Biochemist: The target is a TIGR02444 family protein from Legionella.

Target sequence: MTTPLDNPFWQFSNHLYRNPQVKTICLTLQNQWQYNVNLLLFCAWLSQTKRLIRFKDMRSAVDLVTEQQSRLTEPLRCARQYLAALPADVAIKANYELVLQLELLSESLQQDSLYRAFKDKPQAASIDVKQQNLLYLNWLTDAMNQSPEEAIQHLFLDLICFQCP

Starting minibinder: MPSRDDEREIIRILIGLVKIAIKHLRKQLRERLAEDANDDDGDSEDYNDADRNPDSEVRRLLQTLEEYEERLERLEEQLEEAEEEEEQ

In silico complex, binder last:
């Protein structure tokens, strides 16, 4: 899917999200524990590109996208689901397509904000990518004030494995 | 089938969401323009990223804004027409 806000993080995210196992785990974390999929993919992007951040940077990333997530992306997702449940006619199909386009735009707005804020973070010559990804995912959990749970940790480990066979 | 009341409510919801999307696009445009102003020094030609053209990024944002502003105008016209039919 194309967007007017294309960037390397968006391209990385779309490539990774084609993996149905990655998609399923991200949606499980979103639906059961309210994780933002864009921030889950952001942790993977930071670690794969060897970008070094601090915990306060993860909190800033969460703050950067929270309004867009709650005010635009989540309402658009709800609107799309509502329209999908209606008997389809020409007007409903047109409204569904508009909402789908806006939902994709809203995801790309979040990712563009993250990319522009973090694209110039220092890059290490060598890191343990899986270990760094897990660190960032655990920082994301902390930045969200989410209680650590064994089920979440298990999903994180699976997510990391499917991202880096 | 949705009723006329349901159609008007759907249009109102879409108008609200398009307005929020436009607000965020304008914010991204303002940030891009402010970044270009801060990065405008004579040595930035040494930054050899010709494929990432900041002017084309701004142009795409402006085009996308125009497209959603046109969609908003059409939705507002649709709502006005639906409200006039109810008054008859």
């Amino acid at each position: 899917m194309t967007t007017p806000l294309d960037n390397p993080f968006w391209q990385f995210s779309n490539h990774l999200y084609r993996n149905p196992q990655v998609k399923t785990i991200c949606l499980t974390l979103q639906n059961q524990w309210q994780y933002n999929v864009n921030l889950l993919l952001f942790c993977a992007w930071l670690s794969q590109t060897k970008r070094l951040i601090r915990f306060k940077d993860m909190r800033s990333a969460v703050d950067l996208v929270t309004e867009q997530q709650s005010r635009l992306t989540e309402p658009l997702r709800c609107a799309r689901q509502y329209l999908a449940a209606l008997p389809a006619d020409v007007a409903i199909k047109a409204n569904y397509e508009l909402v789908l386009q806006l939902e994709l735009l809203s995801e790309s707005l979040q990712q563009d904000s993250l990319y522009r804020a973090f694209k110039d973070k220092p890059q290490a010559a060598s890191i343990d990518v899986k270990q760094q990804n897990l660190l960032y995912l655990n920082w994301l959990t902390d930045a969200m004030n989410q209680s650590p749970e064994e089920a979440i940790q298990h999903l994180f480990l699976d997510l990391i494995c499917f991202q880096c066979p | 089938m949705p009723s006329r009341d349901d159609e008007r409510e759907i249009i109102r919801i879409l108008i609200g969401l398009v307005k929020i999307a436009i607000k965020h696009l304008r914010k991204q445009l303002r940030e891009r323009l402010a970044e270009d102003a801060n990065d405008d020094d004579g040595d930035s030609e040494d930054y050899n990223d010709a494929d990432r053209n900041p002017d084309s990024e701004v142009r795409r944002l402006l085009q996308t804004l125009e497209e959603y502003e046109e969609r908003l105008e059409r939705l507002e016209e649709q709502l006005e027409e639906a409200e006039e039919e109810e008054e008859q």

Structural biologist: All structures and binding changes discussed here are computed predictions, not laboratory measurements.

Biochemist: In the binder's first helix, Leu25 meets target Leu105, Gln28 hydrogen-bonds to target Ser113, and Arg32 forms a salt bridge with target Asp112. In its second, Leu61 meets target Leu5. Is Leu25→Ile + Gln28→Pro + Arg32→Phe + Leu61→Ile expected to increase affinity?

Structural biologist: No, a large decrease is expected, with no reliable placement on the target. Proline probably disrupts the helix, and phenylalanine cannot form the salt bridge, though neither effect is isolated.

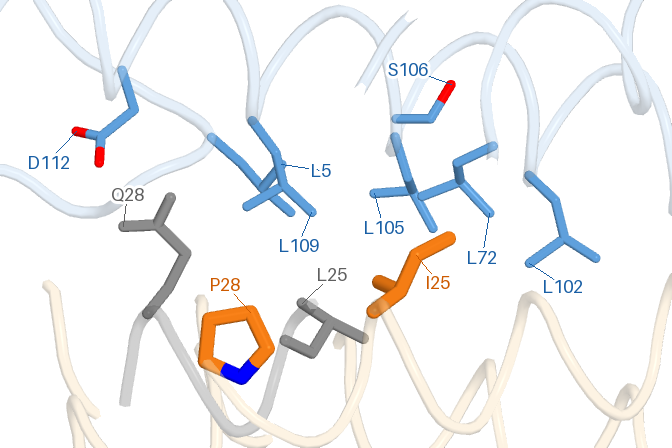
Leu25→Ile and Gln28→Pro near target Leu105, Leu109 and Asp112, with old side chains gray, new ones orange and target residues blue. Dashes in these pictures mark polar contacts in a single prediction; only those that persist from model to model count as bonds in the text.

Biochemist: Binder loop residue Arg52 lies near the similarly charged target Lys119, and Arg60 grazes target Pro4. How would you classify predicted binding with Arg52→Lys + Arg60→Asn?

Structural biologist: Essentially unchanged, so the starting design remains our baseline. Lys52 finds no lasting partner, Asn60 rests against target Pro4, and binder Arg71 gains a hydrogen bond to target Gln101. These contacts seem peripheral.

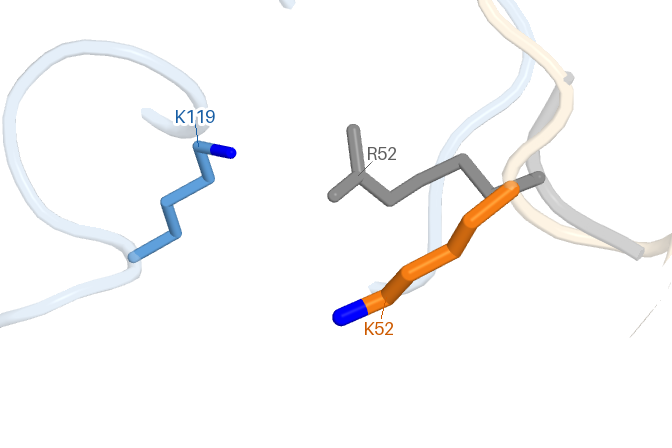
Arg52→Lys beside target Lys119.

Biochemist: Binder Leu17 and Leu25 contact target Leu76 and Leu105, while Arg60 and Leu75 brush target Pro4 and Leu98. Consider Leu17→Phe + Leu25→Arg + Arg60→His + Leu75→Ala. Does it raise, lower or preserve predicted binding?

Structural biologist: It lowers it sharply, leaving the binding position uncertain. Arginine brings charge to a hydrophobic patch, and phenylalanine may crowd the site Leu17 fills.

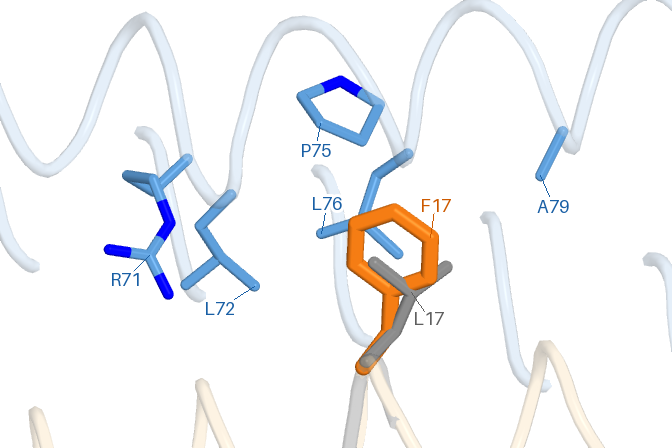
Leu17→Phe overlaid on the baseline pose, near target Leu72, Pro75 and Leu76.

Biochemist: Binder His24 sits against target Gln68 and Leu109, and Glu31 just reaches target Arg116. Would His24→Tyr + Glu31→Asp tighten or loosen the modelled grip?

Structural biologist: Tighten it, and this becomes the baseline. Tyr24 lies against target Gln68 and Leu72 and hydrogen-bonds to target Glu67, while binder Gln28 gains a bond to target Asp112. Asp31 remains marginal, so I suspect the larger ring helps, although the two substitutions arrive together.

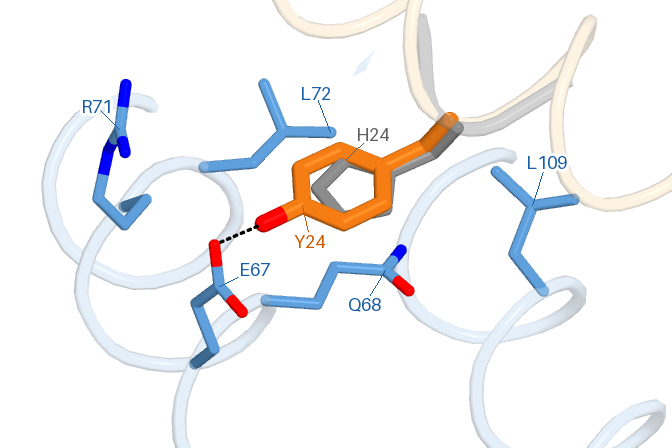
His24→Tyr among target Glu67, Gln68, Leu72 and Leu109.

Biochemist: Alongside that Tyr24, binder Gln28 now bonds to target Asp112 and Ser113, Arg32 pairs with Asp112, and Leu75 skims target Leu98. Should we expect higher affinity from Tyr24→Ala + Gln28→Glu + Arg32→Glu + Leu75→Ile?

Structural biologist: No, much lower, and no convincing complex emerges. Alanine removes the ring, and both glutamates would face the target's negative Asp112. Lost packing and repulsion could each contribute.

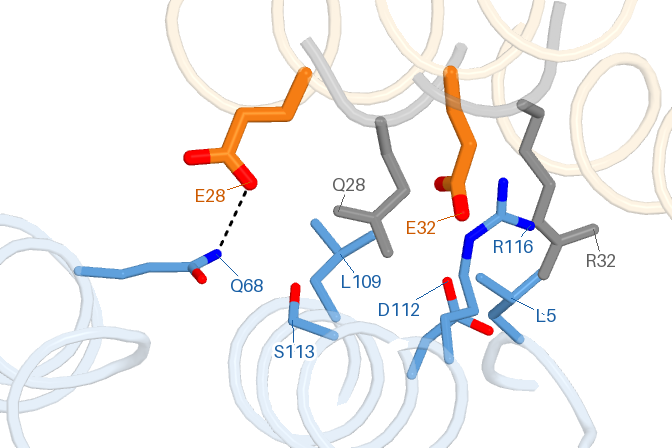
Gln28→Glu and Arg32→Glu near target Asp112, Ser113 and Arg116.

Biochemist: Binder Asp31 grazes target Arg116, Asp40 has no regular partner, and Glu67 brushes target Met1 and Thr2. Binder Tyr68 hydrogen-bonds to Thr2 and covers target Leu98, Leu102 and Leu105. Classify the predicted effect of Asp31→Ser + Asp40→Glu + Glu67→Tyr + Tyr68→Phe.

Structural biologist: About unchanged, so the baseline stands. Phe68 keeps the leucine contacts, and Tyr67 touches target Thr2 and bonds to target Gln101, perhaps offsetting the lost hydroxyl. Ser31 and Glu40 make little or no contact.

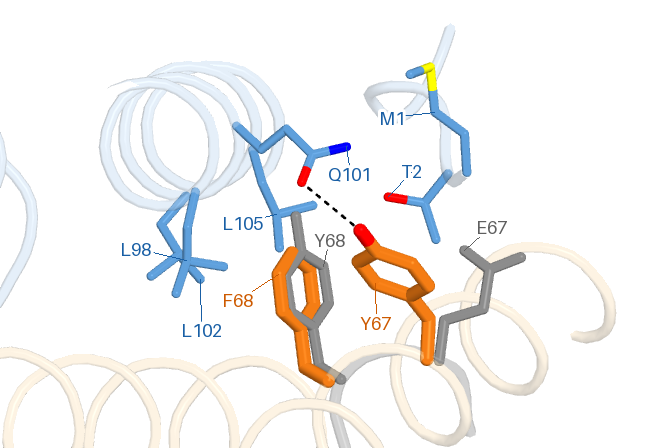
Tyr68→Phe and Glu67→Tyr near target Thr2, Gln101 and Leu102.

Biochemist: Binder Lys23 is close to target Arg71, another positive charge, and Tyr68 again spans target Thr2 and the leucines. What does Lys23→Arg + Tyr68→His do to predicted binding?

Structural biologist: It roughly preserves it, without displacing the baseline. Arg23 retains the charge conflict. His68 keeps the bond to target Thr2 but, of the leucines, holds only Leu102. Binder Thr64 now reaches target Leu105, which may compensate.

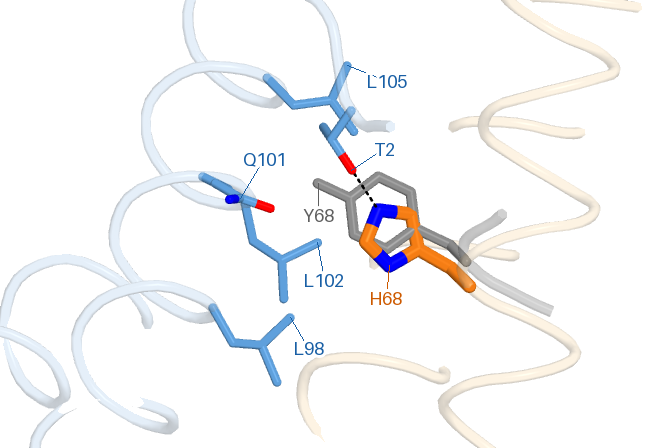
Tyr68→His near target Thr2, Leu102 and Leu105.

Biochemist: Binder Leu14 contacts target Asn95, Arg32 pairs with target Asp112, Arg52 bonds to the backbone of target Asp6, and Arg71 leans on target Leu98. Would Leu14→Met + Arg32→Leu + Arg52→Gly + Arg71→Lys strengthen or weaken the computed hold?

Structural biologist: Weaken it. Met14 adds target Leu98 and Val99, and Lys71 bonds to target Gln101, but Leu32 gives up the salt bridge and Gly52 the backbone bond. Those losses apparently outweigh the gains.

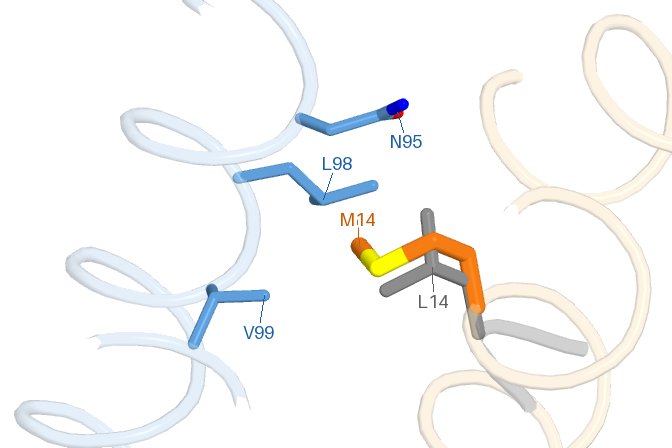
Leu14→Met beside target Asn95, Leu98 and Val99.

Biochemist: Binder Pro2 has no stable contact, and Glu67 only brushes the target's N-terminus. Gln28 bonds to target Asp112 and Ser113, and Arg32 pairs with Asp112 while lying near target Arg116. Is Pro2→Leu + Gln28→His + Arg32→Tyr + Glu67→Lys expected to increase affinity?

Structural biologist: Yes, and it becomes the baseline. His28 and Tyr32 both hydrogen-bond to target Asp112, with His28 nestled against target Leu5, Leu109 and Ser113. Tyr32 lies along target Arg116, plausibly relieving repulsion while still satisfying the aspartate. Leu2 reaches target Leu86, and Lys67 bonds to target Gln101, so the credit cannot be assigned to any one substitution.

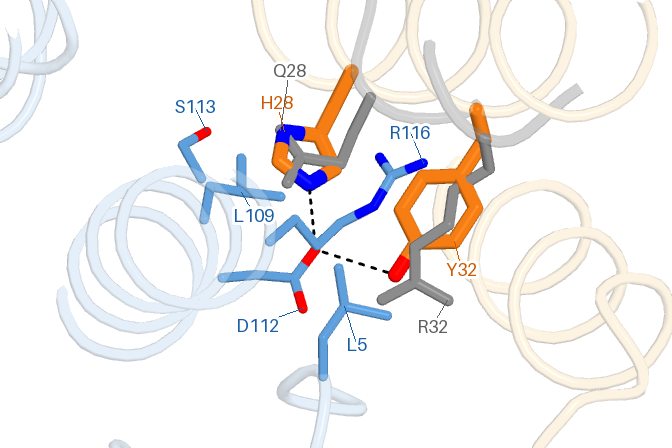
Gln28→His and Arg32→Tyr near target Leu109, Asp112 and Arg116.

Biochemist: Binder Leu14 meets target Asn95, Ile20 meets target Leu72, Asp55 has no steady partner, and Lys67 bonds to target Gln101. How does Leu14→Ile + Ile20→Asp + Asp55→Lys + Lys67→Tyr classify in the predictions?

Structural biologist: Little changed, and we keep the baseline. Ile14 adds target Val99, Asp20 only skims target Arg71 and Leu72, and Lys55 stays free. Tyr67 trades the Gln101 bond for contact with target Thr2. That bond and the packing at binder position 20 appear dispensable here.

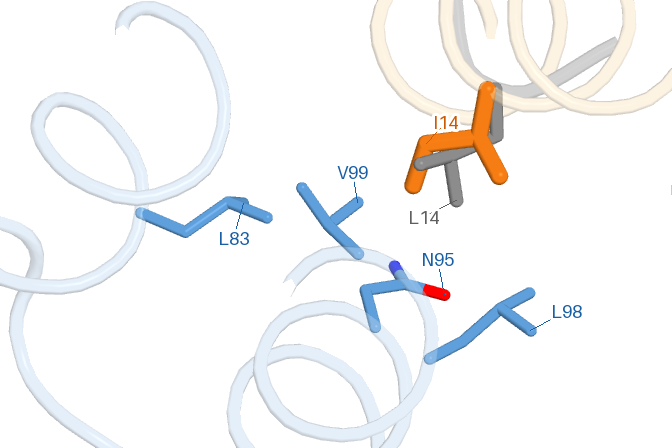
Leu14→Ile beside target Asn95 and Val99.

Biochemist: Binder Val18 lightly touches target Leu98 and Leu102, Leu75 grazes the same Leu98, and His28 and Tyr32 bond to target Asp112. Consider Val18→Glu + His28→Tyr + Tyr32→Phe + Leu75→Phe. Where does predicted binding go?

Structural biologist: Far down, with no trustworthy docking. Glu18 would put charge beside leucines, Phe32 lacks the hydroxyl for bonding to target Asp112, and Tyr28 may be too bulky. Any of these could be responsible.

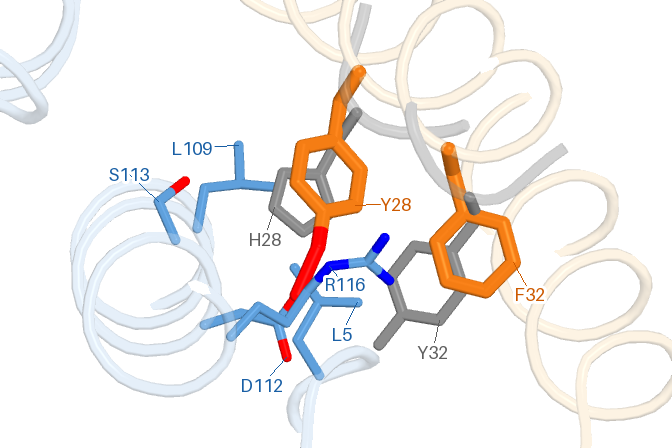
His28→Tyr and Tyr32→Phe near target Leu109, Asp112 and Arg116.

Biochemist: Binder Val18 borders target Leu98 and Leu102, and Tyr68 covers both, plus target Leu105. Would Val18→Ala + Tyr68→Phe tighten or loosen the modelled grip?

Structural biologist: Loosen it greatly, and the binder's placement becomes doubtful. Alanine might leave a cavity beside the leucines. Phe68 is tolerated in the earlier design with Tyr67, so any harm from it would depend on context.

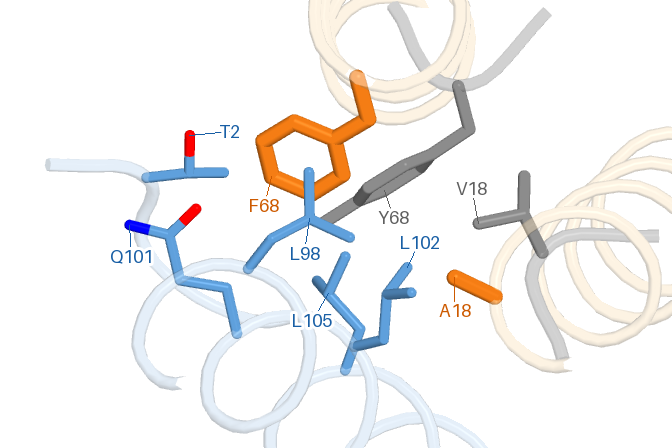
Tyr68→Phe and Val18→Ala near target Leu98, Leu102 and Leu105.

Biochemist: Binder Glu7 makes no persistent contact, and Tyr68 sits on those same target leucines. Is an affinity gain expected from Glu7→Gln + Tyr68→Phe?

Structural biologist: No, a large loss, again without a dependable arrangement. Sharing Phe68 with the previous design makes it the suspect. The contacts don't explain this, since Tyr68 shows no hydrogen bond to the target in this baseline.

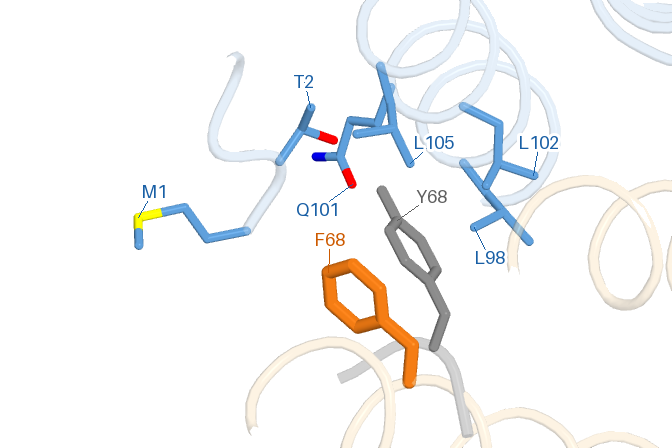
Tyr68→Phe overlaid on the baseline pose, near target Leu98, Leu102 and Leu105.

Biochemist: Neither binder Glu7 nor Ala82 regularly touches the target. Classify predicted binding for Glu7→Gln + Ala82→Leu.

Structural biologist: Practically unchanged, leaving the baseline in place. Neither new side chain engages the target. Gln7 being tolerated here strengthens the inference that Phe68 causes the preceding drop.

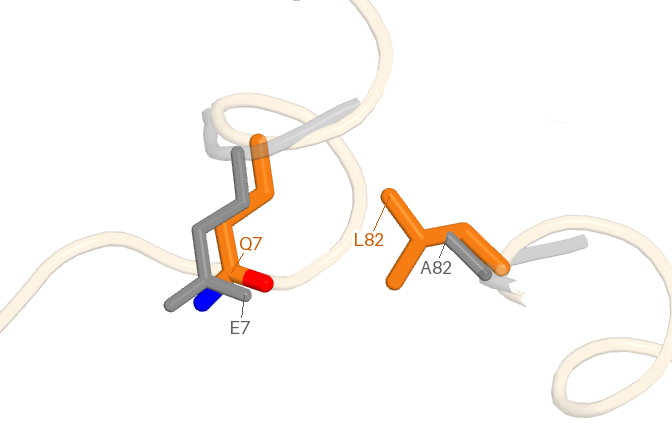
Glu7→Gln and Ala82→Leu, with no target residue close enough to draw.

Biochemist: Binder Ile20 rests on target Leu72, and Leu61 on target Leu5. Does Ile20→Thr + Leu61→Ile raise, lower or preserve computed binding?

Structural biologist: It more or less preserves it, and the baseline stays. Thr20, branched like isoleucine, still meets target Leu72, while Ile61 nearly loses target Leu5. Ile61 is therefore unlikely to explain the first design's decline by itself.

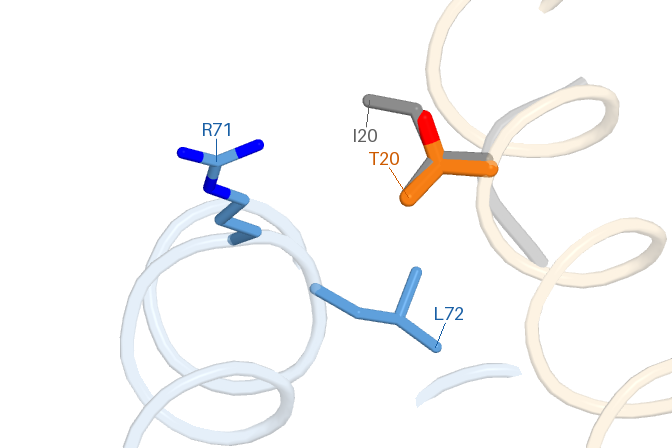
Ile20→Thr beside target Arg71 and Leu72.

Biochemist: Binder Tyr24 bonds to target Glu67 and lies against target Gln68 and Leu72, while Arg60 brushes target Thr3, Pro4 and Asp6. Would Tyr24→Phe + Arg60→Leu tighten or loosen the predicted grip?

Structural biologist: Neither, likely. Phe24 loses the hydrogen bond but contacts target Glu67, Gln68, Arg71 and Leu72, and Leu60 settles against target Thr3 and Leu5. The ring seems to matter more than its hydroxyl, unless Leu60 masks a loss.

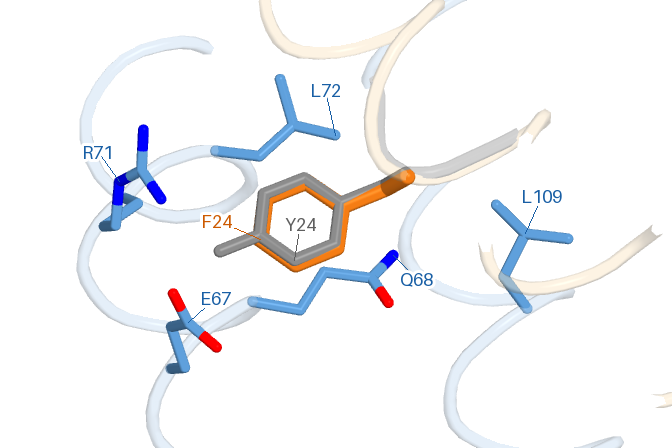
Tyr24→Phe among target Glu67, Gln68, Arg71 and Leu72.

Biochemist: Which design comes out best overall?

Structural biologist: The baseline carrying Pro2→Leu + His24→Tyr + Gln28→His + Glu31→Asp + Arg32→Tyr + Glu67→Lys. It is predicted to bind better than the start, with a confidently modelled interface.

Final sequence: MLSRDDEREIIRILIGLVKIAIKYLRKHLRDYLAEDANDDDGDSEDYNDADRNPDSEVRRLLQTLEKYEERLERLEEQLEEAEEEEEQ

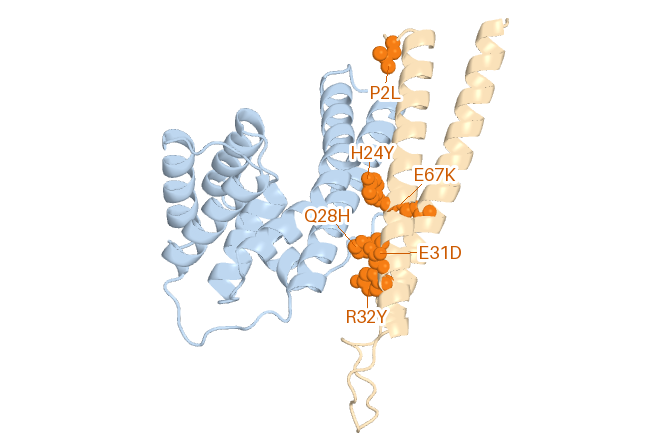
The whole final complex, with the target pale blue, the binder pale orange and side chains that differ from the start as orange spheres.

Biochemist: What does this target want from a binder?

Structural biologist: The predictions favor a hydrophobic face along the binder's first helix: Ile10 against target Tyr82 and Leu83, Leu17 against target Pro75 and Leu76, and Leu25 against target Leu105 and Leu109. They also favor a large aromatic ring at binder position 24, beside target Gln68 and Leu72.

Further along, they favor hydrogen-bond donors at binder positions 28 and 32 for target Asp112, with histidine and tyrosine in the best design, and Glu35 paired with target Arg116. On the second helix, Tyr68 is the safest cover for target Leu98, Leu102 and Leu105. Binder positions 20, 60 and 67 appear more forgiving.

The predictions argue against proline within the first helix, acidic side chains facing target Asp112, charge at binder positions 18 or 25, and Phe68 in the final background. Most of these preferences are inferred from substitutions made together, and all remain untested experimentally.